A tryptophan on one of the target's strands marks this binding site, with a phenylalanine, a proline and a leucine nearby and acidic residues along the same stretch of chain. The target is a sulfatase-modifying factor enzyme-like domain-containing protein from Pseudomonadota, and the binder is a 79-residue minibinder. All structures and binding effects here are computed rather than measured, and may be mistaken.

Target sequence: MSMWPPDQAWRAPVGDFPPPWASAWGDDPYGLWADLTVNGITQRMRWIEPSGPEGFLMGAPQAERDAITDTDFRKRANERESEPTKTLIAEGFWLADTPCTQAIWQAVMGANPSDFKDKPDSAQRPVEQVNWEDVKKFFLRFASSPEWGCEDRLGLPTEAQWEYATRAGSRTAYWWGDDANNAMANWADDQRGTTPVKRYPANPWGLFDVHGNVWEWCADPWRQRLDAQEVKSDQGACVVRGGSWVTRPERARSAFRNGGGRGHRNRYLGFRFALRSSSHQGVEPQQGFL

Starting binder: MTELERKILDLISRSIKRRLFRKLVEKETIQIFDIVIFVRNDGKAYRVRAEVTAKVFPDEKGEADFKILSVNILEQKEI

Here is the predicted structure of the unmutated complex.
């Protein structure tokens, strides 16, 4: 089966519309959205189109890495990142427009592990203090809760999906350009902790807090170089992206990659979840998405 | 032009703009887009599939801009 049918209708969500999980849907200047509602708590999901045969350029040019003034950070960027490399996102997907909030996590899991809680705005802050295994359990609760309509479609974005969506077509260090700008992201300890989601501007595809706030788990096992052949280990690390409220801007670039041990929890580490599009009319669902 | 037709054209234009966001192009080309949109009008919702012919050309930064030349509605289904 051809991954890329001749027409471009493949860019729309596959299957019935609205999706069975959607409590509402619409189209705004950022694009197509649909809402997932769990126990009265709503998460907006953004439709992320597949890349098409041209792909997107994943990684950072040498000039972007050379601009890093800290010698150790520049060395790590050179060891971990690649030159821009054509990368295919074979299938579209729904991506949460924010990191998973404490409200959503609590509605699903019945508890709140976060360090930055017990404040008036805590429910709208990212959940943090969750390791990769905790997040897997969160997805299993959705799979066992048919009343939410998602079944087993939830998962973490892959590292490639994350960077693709974060860039929203940009080739610069940040979606808005190359210059660090404290008005655009919660980073560098400017706010002394997480902030409620959506405090900073969305990227052109309507995704908030993709730089800063919390590091975000991705599905991939950690490999030191982006272009390295994968070596899997159940006890290894997994990819985290985006930086956090404490992260220096150089480490919050779209291209920057970090690894976290699967069992580690931290007050700067959370995630955002994604949903597979329903395959209804003969086209296989996207592979590599959980 | 009806209100529904105006909404369809607006959504098509936005869809093409998003697909072309900051894409670098070297020269003018004619491209055909097969687009699916979802639109509300008068309390009803529709899935619309259209074949769109557009001229795609570089702006002053070498980034894609476009002009729609024709729209052919292939399907309009109430949902």
């Amino acid at each position: 089966m051809s991954m890329w049918p001749p027409d471009q209708a493949w860019r729309a969500p596959v299957g019935d519309f609205p999706p069975p999980w959607a409590s509402a849907w619409g189209d705004d200047p950022y694009g197509l959205w649909a809402d997932l509602t769990v126990n009265g708590i709503t998460q907006r999901m953004r439709w992320i189109e597949p890349s098409g045969p041209e792909g997107f350029l994943m990684g950072a040019p040498q000039a972007e890495r050379d601009a890093i003034t800290d010698t150790d950070f520049r060395k790590r960027a050179n060891e971990r990142e690649s030159e821009p490399t054509k990368t295919l996102i074979a299938e579209g997907f729904w991506l949460a427009d924010t990191p998973c909030t404490q409200a959503i996590w609590q509605a699903v899991m019945g508890a709140n592990p976060s360090d930055f809680k017990d404040k008036p705005d805590s429910a709208q802050r990212p959940v943090e203090q969750v390791n990769w295994e905790d997040v897997k359990k969160f997805f299993l609760r959705f799979a066992s809760s048919p009343e939410w309509g998602c079944e087993d479609r939830l998962g973490l974005p892959t590292e490639a999906q994350w960077e693709y969506a974060t860039r929203a077509g940009s080739r610069t260090a940040y979606w808005w350009g190359d210059d660090a700008n404290n008005a655009m992201a919660n980073w560098a300890d400017d706010q002394r902790g997480t902030t409620p989601v959506k405090r900073y501007p969305a990227n052109p595809w309507g995704l908030f807090d993709v730089h800063g706030n919390v590091w975000e788990w991705c599905a991939d096992p950690w490999r030191q170089r982006l272009d390295a052949q994968e070596v899997k280990s159940d006890q290894g690390a997994c990819v985290v992206r985006g930086g956090s409220w404490v992260t220096r801007p150089e480490r919050a670039r779209s291209a920057f990659r970090n690894g976290g041990g699967r069992g580690h929890r931290n007050r700067y580490l959370g995630f955002r979840f994604a949903l597979r599009s329903s395959s209804h009319q003969g086209v296989e669902p996207q592979q590599g998405f959980l | 032009m009806t209100e529904l037709e105006r909404k369809i054209l607006d959504l098509i234009s936005r869809s093409i703009k998003r697909r072309l966001f900051r894409k670098l192009v070297e020269k003018e080309t004619i491209q055909i887009f097969d687009i699916v949109i979802f639109v509300r009008n008068d309390g009803k919702a529709y899935r619309v599939r259209a074949e769109v012919t557009a001229k795609v050309f570089p702006d002053e930064k070498g980034e894609a801009d476009f002009k729609i030349l024709s729209v052919n509605i292939l399907e309009q289904k109430e949902i």

We begin with F38I. On the binder's first strand, F38 rests against target P13, F17, W25 and L32. Once this replacement is made, binding is expected to decrease sharply relative to the start. No reliable pose emerges, but a short, branched isoleucine probably cannot cover this hydrophobic patch as a flat ring does.

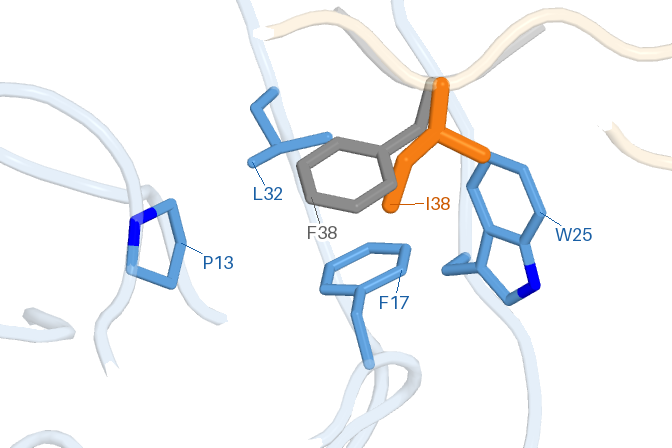
F38I laid onto the earlier pose, with the old side chain gray, the new one orange, and target P13, F17, W25 and L32 blue. Here and below, any dashes link polar atoms that lie close in one sampled model; the text goes by what most predictions agree on, which may be fewer bonds.

L11F changes a leucine on the binder's first helix that touches target D27. The prediction reads: probably a worse binder. The variant cannot be placed with confidence, so we can only suspect that the ring is too bulky here.

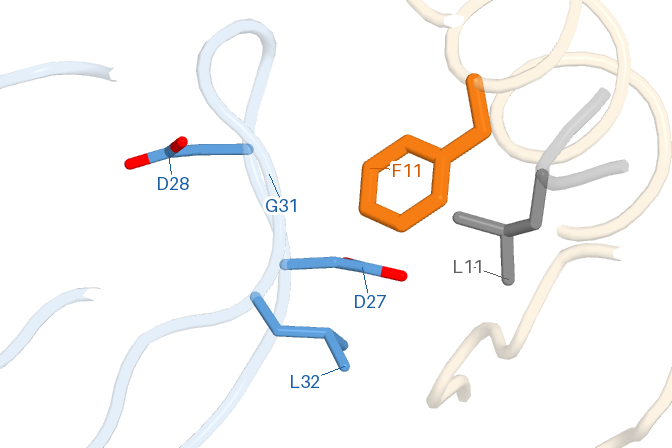
L11F beside target D27, D28, G31 and L32.

On the binder's second strand, A45L replaces an alanine lying against target W25. For this variant, predicted affinity falls steeply, and the pose is uncertain. Where a methyl group already reaches the tryptophan, leucine likely has no room.

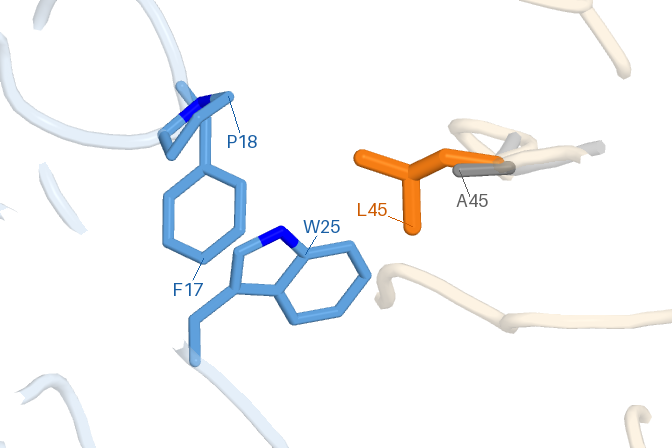
A45L laid onto the earlier pose, with target F17, P18 and W25.

R40K alters a first-strand arginine that leans on target W25 and hydrogen-bonds to its backbone. Per the model, binding moves strongly upward, making this the best design so far. Lysine keeps both interactions, while binder R18 gains a hydrogen bond to the backbone of target P29 and binder F38 reaches target A12. The local contacts do not explain the gain, though a slimmer side chain may let the surfaces settle together. We carry K40 forward.

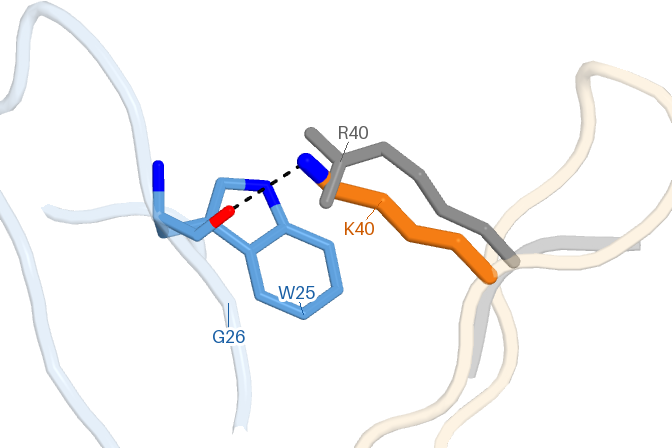
R40K beside target W25 and G26.

Along the same strand, D34Y replaces an aspartate that touches target Q8. Here is the call: predicted binding is up on the best design so far. The tyrosine meets target P5, A9 and W10, and binder V36 and R49 also reach that tryptophan, while some hydrogen bonds rearrange. The ring plausibly buries more surface, and removing a negative charge near target D7 may help. Y34 is kept alongside K40.

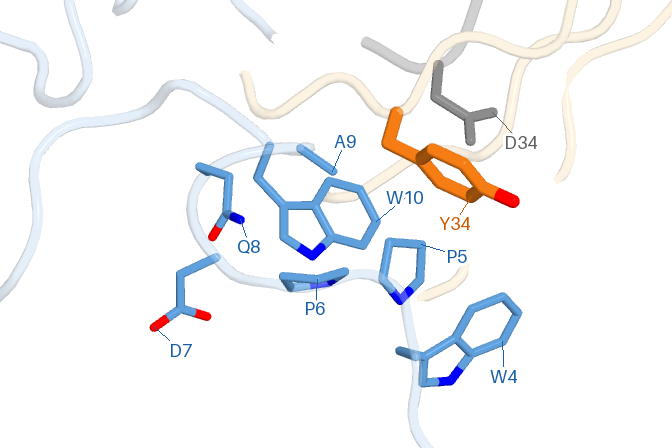
D34Y with the target stretch from W4 to W10.

K23Q changes a binder loop lysine that has no steady target contact in the best design so far. In the prediction, it seems not to matter for binding. Glutamine adds a hydrogen bond to the backbone of target G169, which may merely replace a bond to water. The binder keeps K23.

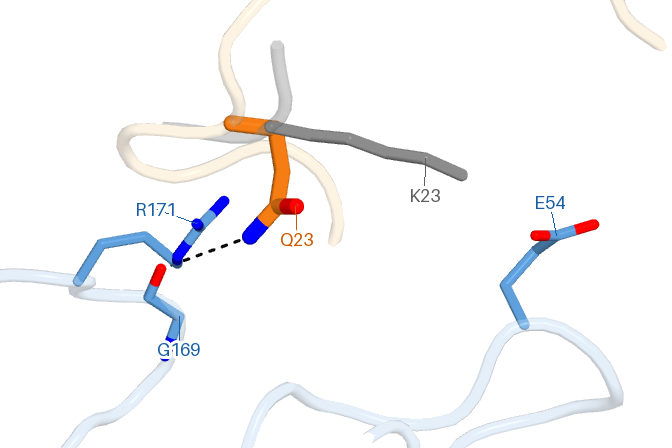
K23Q near target E54, G169 and R171.

Next door, L24R replaces a leucine that only grazes target R171. With this replacement, binding is expected to stay level with the best design so far. The arginine finds no lasting partner, so there was probably little to lose or gain. L24 stays.

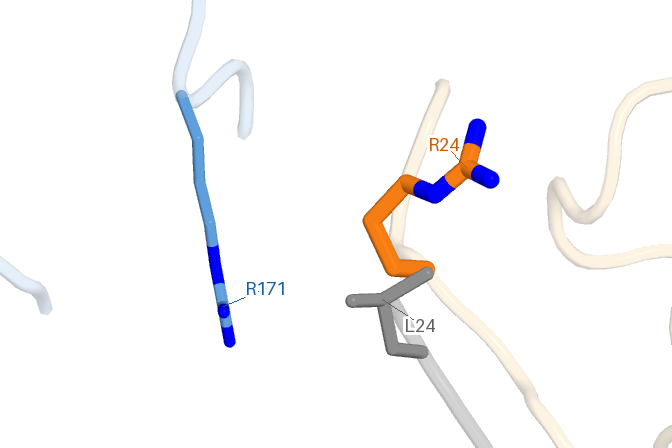
L24R near target R171.

R18G removes a side chain from the binder's helix that lies against target Y30 and G31. The computed verdict: probably a much worse binder. No dependable pose is found. Glycine gives up the arginine's packing and charge and also tends to loosen helices, and any of these could contribute.

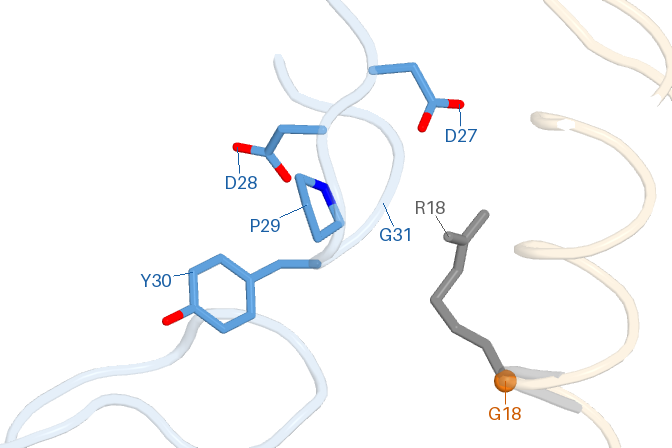
R18G laid onto the earlier pose, with target D27 through G31.

F38L puts leucine in place of the binder's phenylalanine, now touching target F17, W25 and L32. For this variant, modelled affinity falls far below that of the best design so far. Leucine keeps the same partners and binder R14 gains a salt bridge to target D27, but binder Y34, R49 and L74 all lose target W10. A smaller side chain here may change how neighboring parts of the binder sit.

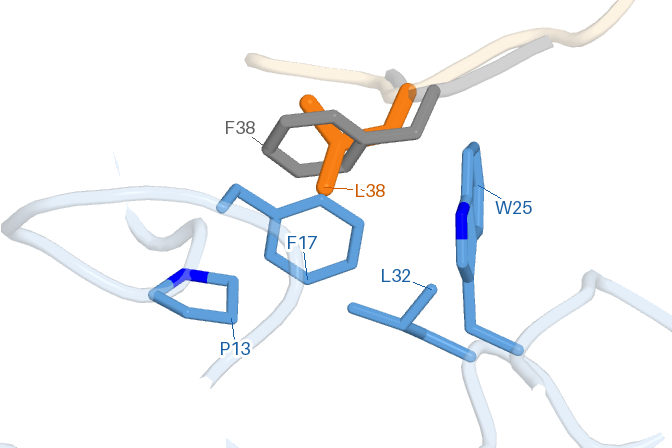
F38L among target P13, F17, W25 and L32.

Back on the helix, R14F replaces an arginine that hydrogen-bonds to the backbone of target D28. According to the model, binding moves upward from the best design so far. The ring rests on target D28 and P29. Binder R18 gains hydrogen bonds to the backbones of both, and the backbone of binder F38 bonds to target D27. This seemingly closer fit may outweigh the loss of binder R22's bond to the backbone of target W175 and binder Y34's contact with target P5. F14 joins Y34 and K40.

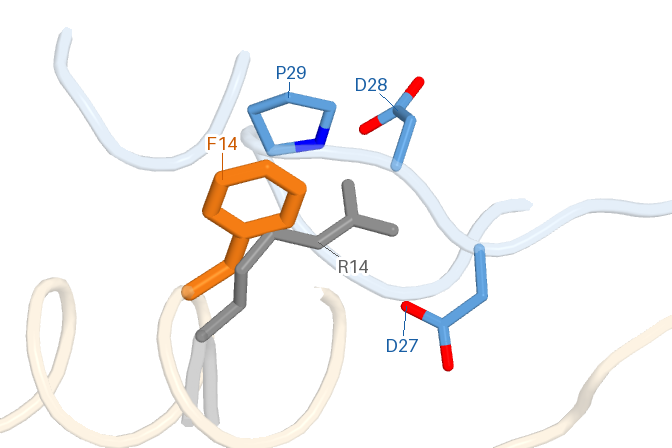
R14F beside target D27, D28 and P29.

F38L is now tried in this new background, where the phenylalanine contacts target P13, F17, W25 and L32 and its backbone bonds to target D27. The call this time: predicted binding is down. Leucine retains the hydrogen bond and most of the packing but loses target P13, while binder Y34 and R49 pick up target P5 and W4 respectively. Both leucine variants suggest that hydrophobicity cannot substitute for the ring's size and shape.

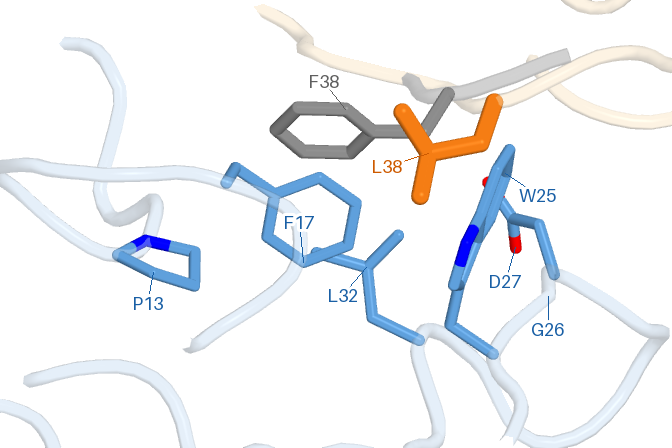
F38L with target P13, F17, W25, G26, D27 and L32.

R49K shortens a second-strand arginine that just brushes target D7. Judging by the computation, it seems to make no difference to binding. Lysine holds no steady contact, although binder I79 now reaches target W25. Keeping the charge at a peripheral position probably changes little, and R49 is retained.

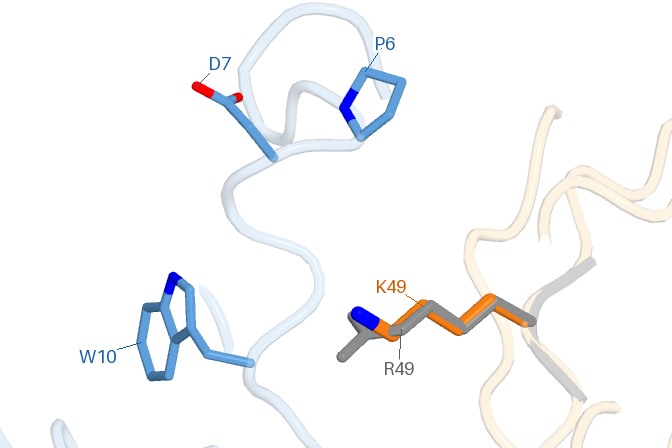
R49K near target P6, D7 and W10.

F38H exchanges one ring for another at the binder position facing target P13, F17, W25 and L32. Once histidine is in place, binding is expected to decrease greatly relative to the best design so far. The pose shifts, and the histidine only skims target F17. Aromatic character alone appears insufficient, presumably because this smaller, polar ring is costly to bury.

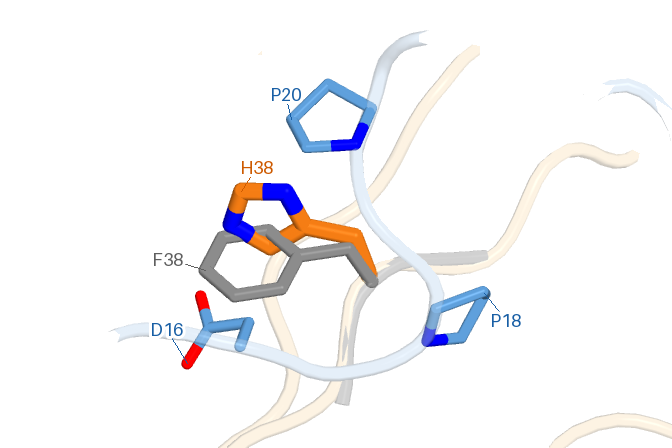
F38H with the old binder laid onto the new pose, near target D16, P18 and P20.

A50F enlarges a second-strand alanine that has no consistent contact with the target. The prediction here: probably a far worse binder. Phenylalanine finds no steady partner either, and hydrogen bonds disappear between binder R18 and target D28 and between binder F38 and target D27. The effect looks indirect, perhaps through crowding within the binder's own fold.

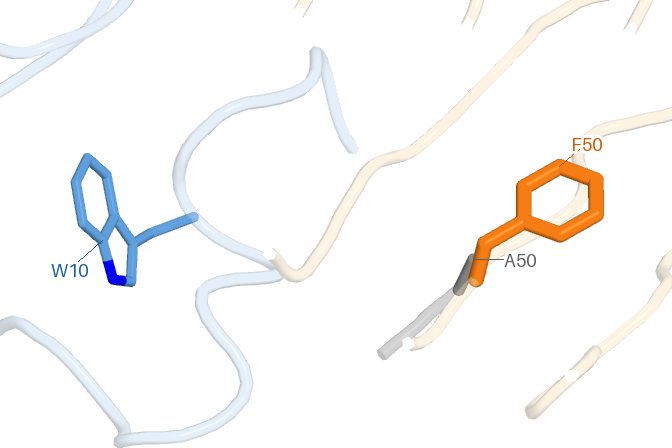
A50F with target W10.

At the binder's C-terminus, I79W replaces an isoleucine resting against target F17. For this variant, predicted affinity drops far below that of the best design so far. Tryptophan still touches that phenylalanine, but the binder shifts and its R18 loses the bond to the backbone of target D28. Accommodating the large ring may pull the rest of the interface out of position.

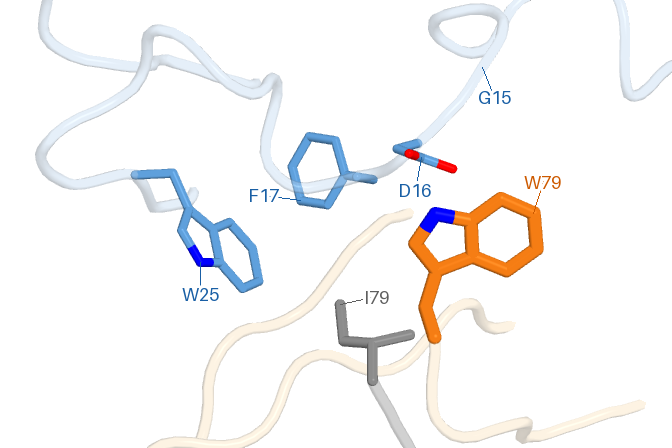
I79W near target G15, D16, F17 and W25.

The best design overall carries R14F, D34Y and R40K. It has a confidently modelled interface and is predicted to bind far better than the start.

Final binder: MTELERKILDLISFSIKRRLFRKLVEKETIQIFYIVIFVKNDGKAYRVRAEVTAKVFPDEKGEADFKILSVNILEQKEI

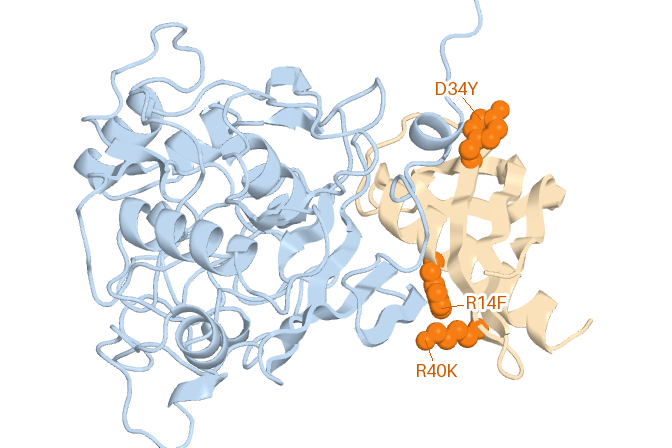
The final complex, with the target pale blue, the binder pale orange and the side chains that differ from the start as orange spheres.

The predictions favor a binder that covers target P13, F17, W25 and L32 with phenylalanine at position 38. Around it, they favor lysine at 40 to bond to the backbone of target W25, a small alanine at 45 against that tryptophan, and a moderately sized isoleucine at 79 against target F17. On the helix, they prefer leucine at 11, phenylalanine at 14 over target D28 and P29, and arginine at 18 to hydrogen-bond to the same stretch of backbone. Tyrosine is preferred to aspartate at binder position 34, although its contacts do not persist in the final model.

The replacements tried at binder positions 23, 24 and 49 are predicted to matter little. What the predictions advise against is a smaller or polar side chain at 38, glycine at 18, and added bulk at 11, 45, 50 or 79.